How can a small helical protein cover a water-shy patch of leucine, isoleucine, valine and phenylalanine while accommodating the histidine and charged groups around it? That is the problem posed by this site on an HTH arsR-type domain-containing protein from Companilactobacillus.

Target sequence: MTIEQTVKVHRALGDITRFKIVLHLQNGRSLCPSDLSHELNEIPASTLSHHLKVLIDCGLLIREKSGTYIDYSLNFKIAEKFLTKIEIGD

Starting minibinder, 74 residues: MSVSEIIERAVEEKREILSEMPPEEVAYEFLSVMFSGYKELGARSSEEEEEEYLEAISEIAVESLEELIEEEEQ

Co-folded model of the target and the binder:
């Protein structure tokens, strides 16, 4: 990951909603939009979609589609480098 | 510890990281500092205090990293 990409990552994580999305996806979790909305106190779908796009654009998240099913998870290549130095959430 | 004190300590830790590490490691260590400081806020801080912390720390990190990028281009 380049320093320029890392700048985008820091900008993305400066928002509490996006930061909490990352926390919910720690430990190799994969969650669909419904699950994420629930964990974030039922935030509107359009708001969640916007935040997920920002996180995907900076490279922190991976979106996987299987038929009609969509899941989000942390980008292992990036998360591996900093999550091993911090405690997993809760 | 107050939000302000946690932010001030994180700023100092980032300054030490900048002086001791190559730029690629600085970027990842800054993320580690962000998560550690958030954890210290814990259940005792409000959502507004959490937001204040994240905004302040990310802004400082971005500024420091952009300065490193400019220094490498000289």

The binder meets the site with its second and third helices. Each variant makes swaps in the current lead, initially this starting design. All structures and binding effects here are computed, not measured.

## Variant 1

Q: What happens when two aliphatic side chains become amides, in L31N + I69N?

A: The variant ranks far worse. Binder L31 lies against target V9, H10 and F82; asparagine keeps only F82, hydrogen bonding to its backbone. Position 69 retains target I3 but loses E4. One hydrogen bond probably cannot repay the lost nonpolar packing.

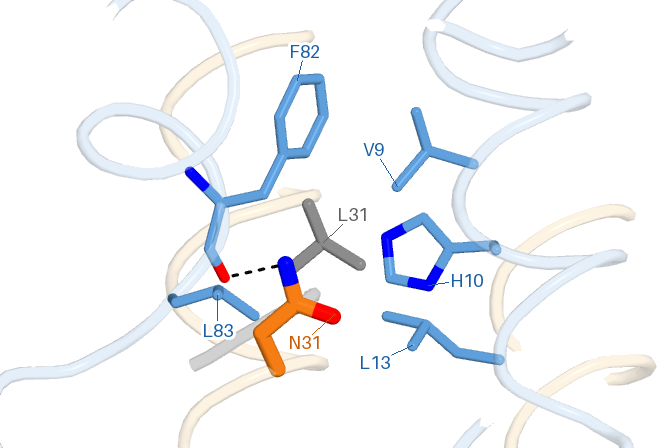
L31N beside target V9, H10 and F82, with the old side chain gray, the new one orange and target residues blue. Each close-up shows one of several predicted models, with close polar atoms joined by dashes; some don't hold up in repeat predictions, and the text doesn't count them.

## Variant 2

Q: How does the site receive two arginines, Y28R + V62R?

A: They are predicted to impair binding severely. In the current lead, Y28 touches target M1, K81 and F82, and V62 meets target V7, H10 and R11. Both new charges would approach positive residues, so repulsion is plausible, but no reliable complex emerges to confirm it.

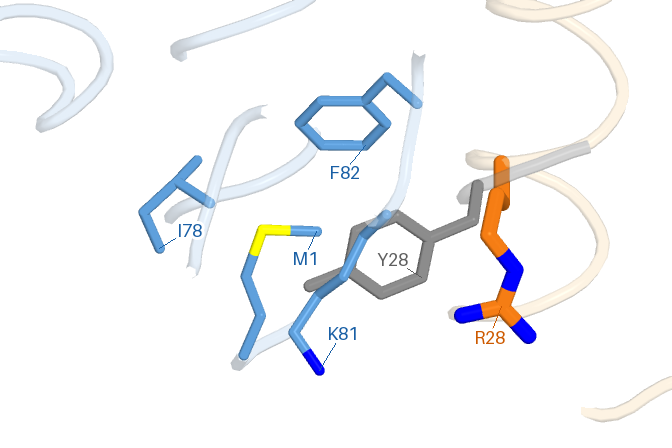
Y28R near target M1, K81 and F82.

## Variant 3

Q: What do you expect from S32I + F35W + S58L + V62S?

A: This set ranks far worse, and its placement is uncertain. Binder F35 normally nestles among target L13, F19, V22, L23, F82 and I86, where tryptophan may be too bulky. Serine at 62 offers less nonpolar surface, while the enlarged positions 32 and 58 previously only grazed the target.

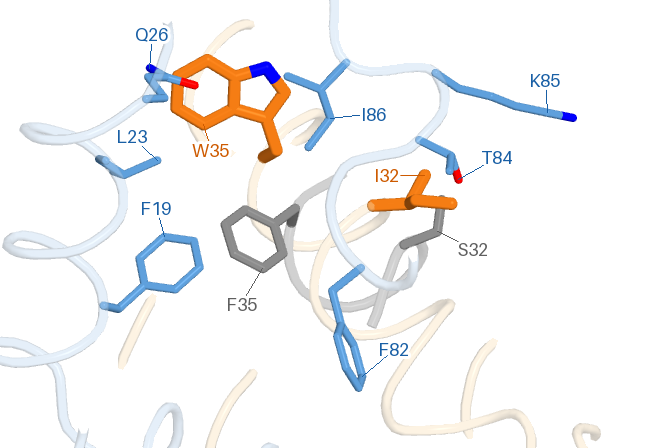
F35W + S32I with target F19, L23, F82 and I86.

## Variant 4

Q: How does Y28M + E29D + E47Y + S58N fare?

A: It is predicted to be very damaging. Binder M28 keeps tyrosine's partners, and N58 gains a hydrogen bond to target H10. However, positions 29 and 47 lose their salt bridges to target K85 and K20, respectively, which may outweigh that gain.

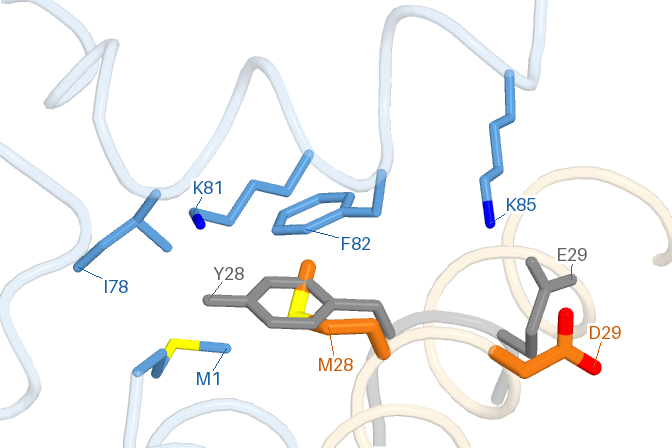
Y28M + E29D beside target M1, K81, F82 and K85.

## Variant 5

Q: What follows from M34S + Y38W + L54Y + E66D?

A: The design ranks far worse, with no dependable bound arrangement. In the current lead, M34, Y38 and L54 surround target F19, and E66 pairs with target R11. Shrinking one neighbour of that phenylalanine and enlarging two others probably spoils the fit.

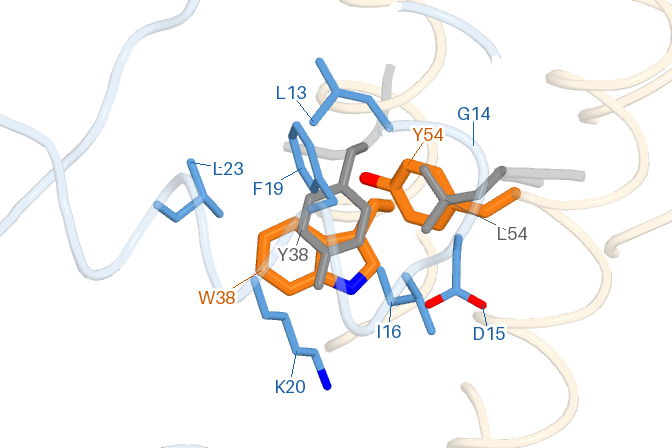
L54Y + Y38W around target G14, I16, F19 and L23.

## Variant 6

Q: What does removing a methyl group and adding an acid do, in A27G + S36E?

A: The pair is predicted to improve binding and joins the current lead. Binder position 27 trades packing against target T6 for a backbone hydrogen bond to target H10, and binder Y28 gains one to the backbone of target M1. Binder E36 only brushes target T84. Helix 2 may settle more comfortably, though neither swap is tested alone.

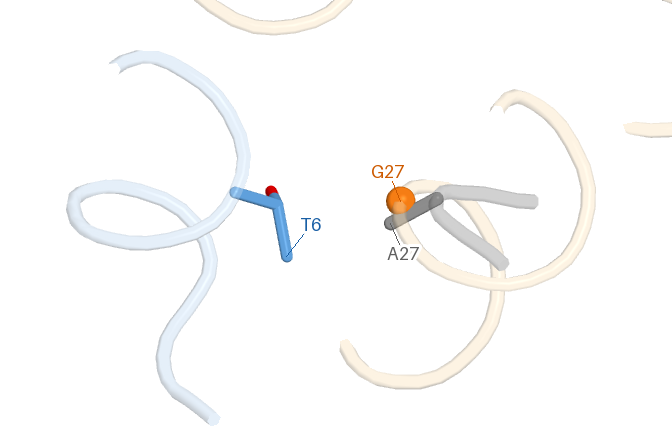
A27G next to target T6.

## Variant 7

Q: Where does Y38W + L54K land?

A: It ranks far worse, and the binder cannot be placed with confidence. Binder L54 ordinarily covers target G14, I16 and F19, an oily surface where burying lysine's charge is probably costly. Tryptophan might also disturb Y38's fit against target F19, L23 and I86.

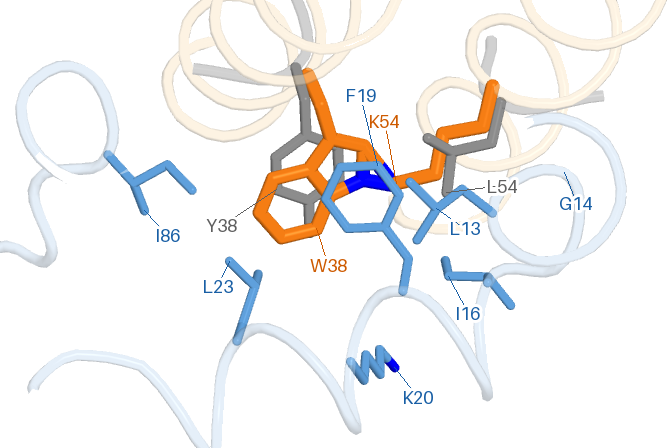
L54K + Y38W near target I16, F19, L23 and I86.

## Variant 8

Q: What about two smaller side chains, F30L + L65S?

A: Together they are predicted to impair binding greatly. Position 30 skims target H10 either way. Binder L65, however, rests on target I3, T6, V7 and H10, a surface serine scarcely reaches, and binder G27 loses its hydrogen bond. Uncovering that surface is the likelier cause.

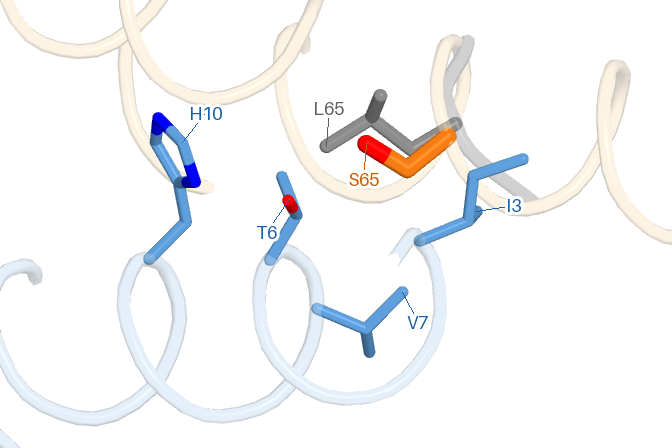
L65S facing target I3, T6, V7 and H10.

## Variant 9

Q: How does G27A + S45G + E50I + E66D compare?

A: It ranks worse. Positions 50 and 66 give up salt bridges to target K20 and R11, a plausible cost, while position 45 stays off the interface. Binder A27 keeps the backbone hydrogen bond to target H10, so that bond does not require glycine.

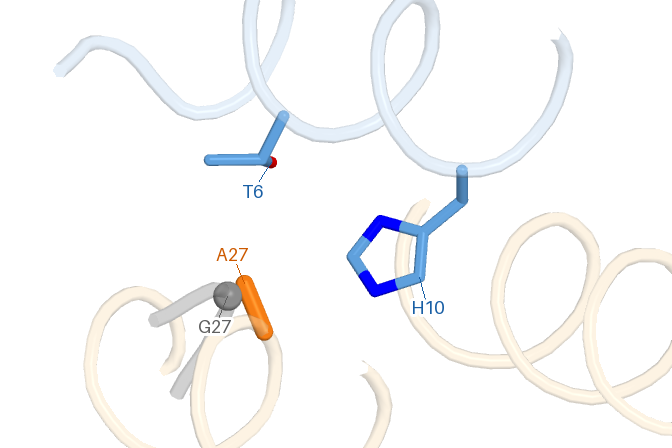
G27A beside target T6 and H10.

## Variant 10

Q: What would you predict for L31M + Y38S + K39H + A61M?

A: The combination ranks far worse and yields no trustworthy complex. Serine presumably cannot replace binder Y38's ring against target F19, L23 and I86. Positions 31 and 61 both adjoin target H10, which two methionines might crowd.

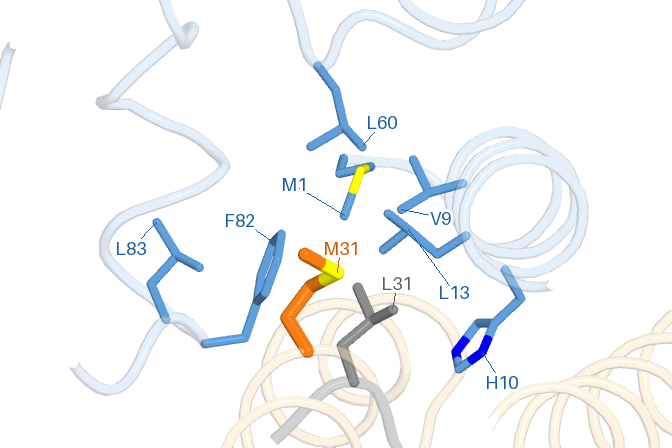
L31M, with the variant laid onto the earlier design's pose, near target V9, H10 and F82.

## Variant 11

Q: Suppose the replacements are smaller but nonpolar, as in Y38L + L54V?

A: They are predicted to be highly damaging. Binder L38 reaches target I16 and F19 but leaves L23 and I86. Binder V54 touches target G14 and D15, abandoning I16 and F19. Reach and shape seem to matter here as well as oiliness.

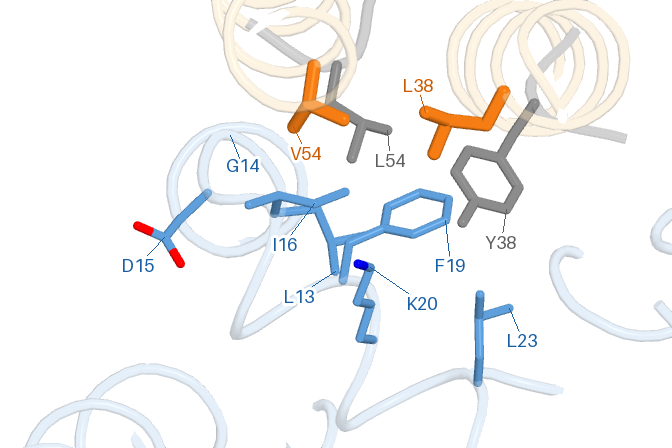
L54V + Y38L among target G14, D15, I16, F19 and L23.

## Variant 12

Q: What comes of Y28V + S32K + M34L + G42F?

A: The variant ranks better, and all four swaps enter the current lead. Where glycine had no lasting contact, binder F42 lies against target loop residues I86, E87 and I88. Binder K32 meets target F82, L34 preserves contact with target L13 and F19, and V28 keeps target K81 while releasing M1. Covering the loop is an attractive explanation, but the contributions cannot be separated.

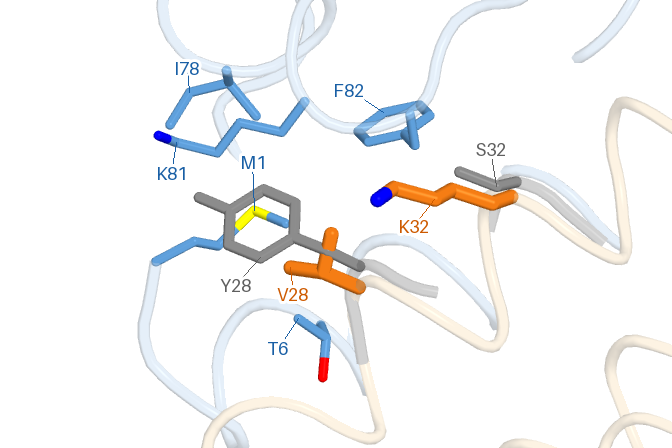
Y28V + S32K with target M1, K81 and F82.

## Variant 13

Q: Which way does K39S + E50K + L54M + L68M move the design?

A: It ranks far worse. Reversing the charge at 50 removes the salt bridge to target K20, while positions 39 and 68 lose target T84 and I3, respectively. Binder M54 keeps leucine's partners, so the scattered losses elsewhere may be what adds up.

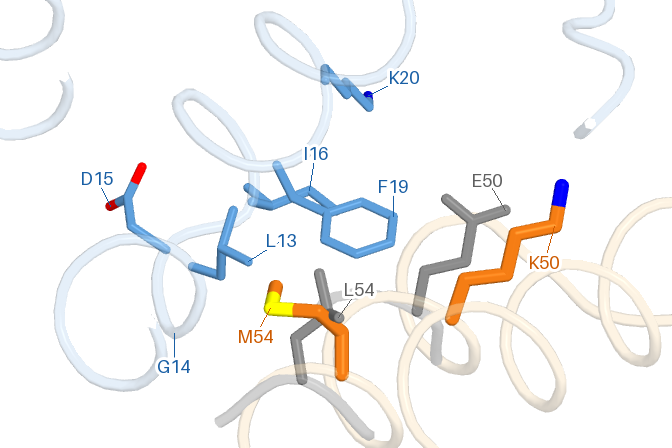
L54M + E50K beside target I16, F19 and K20.

## Variant 14

Q: And L34K + F42I + Y53F + A61G?

A: These swaps are predicted to impair binding sharply. Binder K34 hydrogen bonds to target H10 but leaves target L13 and F19. Binder I42 loses the target loop, and G61 loses target H10. New packing by binder F53 against target I16 and F19 apparently cannot compensate.

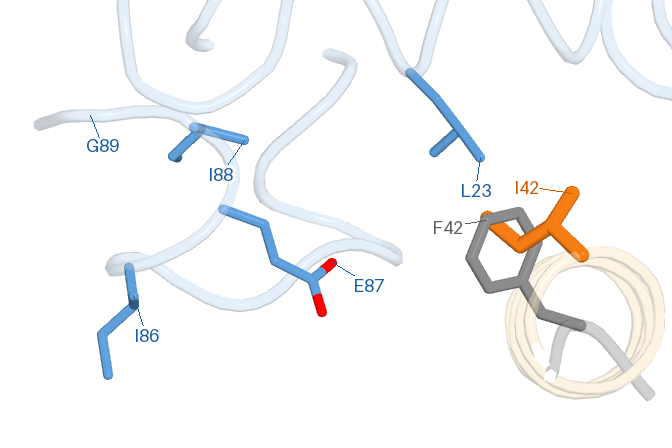
F42I near target L23, I86, E87 and I88.

## Variant 15

Q: What is the effect of L18F + S46T, in helix 1 and a loop?

A: The pair is predicted to be tolerated, ranking about the same, and is not carried forward. Neither position steadily engages the target before or after, which probably explains the indifference.

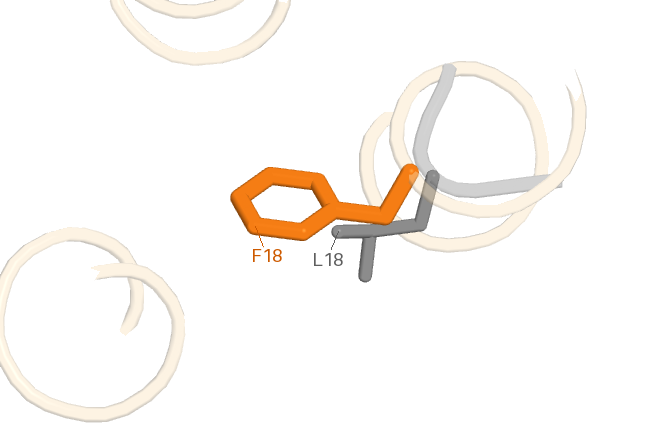
L18F, with no target residue close enough to be drawn.

## Variant 16

Q: How do the closely related replacements E24D + F35Y + K39R + E66Q perform?

A: They rank worse. Binder Y35 hydrogen bonds to the backbone of target T84 but forfeits phenylalanine's contacts with target L13 and F19. Binder Q66 loses the salt bridge to target R11, R39 loses target T84, and D24 loses a faint touch on target M1. Again, a new hydrogen bond seems insufficient payment.

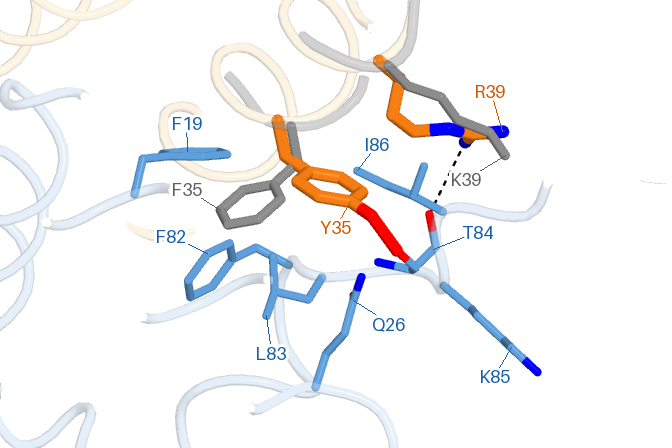
F35Y + K39R among target F19, F82, T84 and I86.

## What the target wants

The best design is variant 12, carrying A27G + Y28V + S32K + M34L + S36E + G42F. It ranks far better than the start.

Final sequence: MSVSEIIERAVEEKREILSEMPPEEVGVEFLKVLFEGYKELFARSSEEEEEEYLEAISEIAVESLEELIEEEEQ

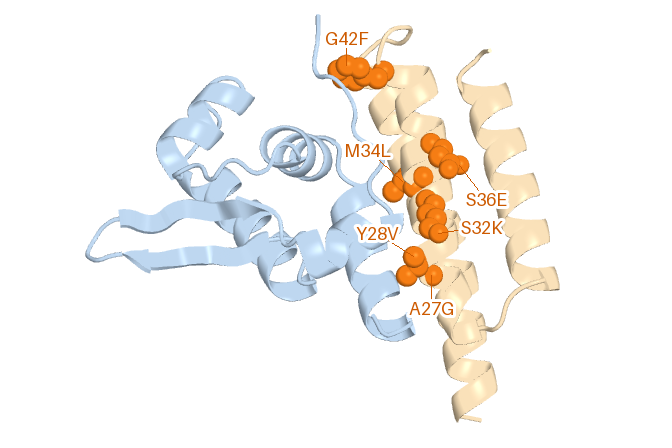
The final complex, with the target pale blue, the binder pale orange and side chains that differ from the start as orange spheres.

The predictions favor a continuous nonpolar binder face: leucine at 31 against target V9, H10 and F82, and aliphatic residues at 34 and 54 with F35 and Y38 around target F19. Binder V62, L65 and I69 cover the target's first helix, while phenylalanine at 42 extends the face to target loop residues 86 to 88.

At the edges, they favor glutamates at 50 and 66, paired with target K20 and R11, and a small residue at 27 whose backbone bonds to target H10.

Because the swaps come in groups, single-position lessons remain inferences. Still, the predictions argue against putting polar or charged groups in the oily core, markedly resizing positions 38 and 54, or trading established packing and salt bridges for an isolated hydrogen bond.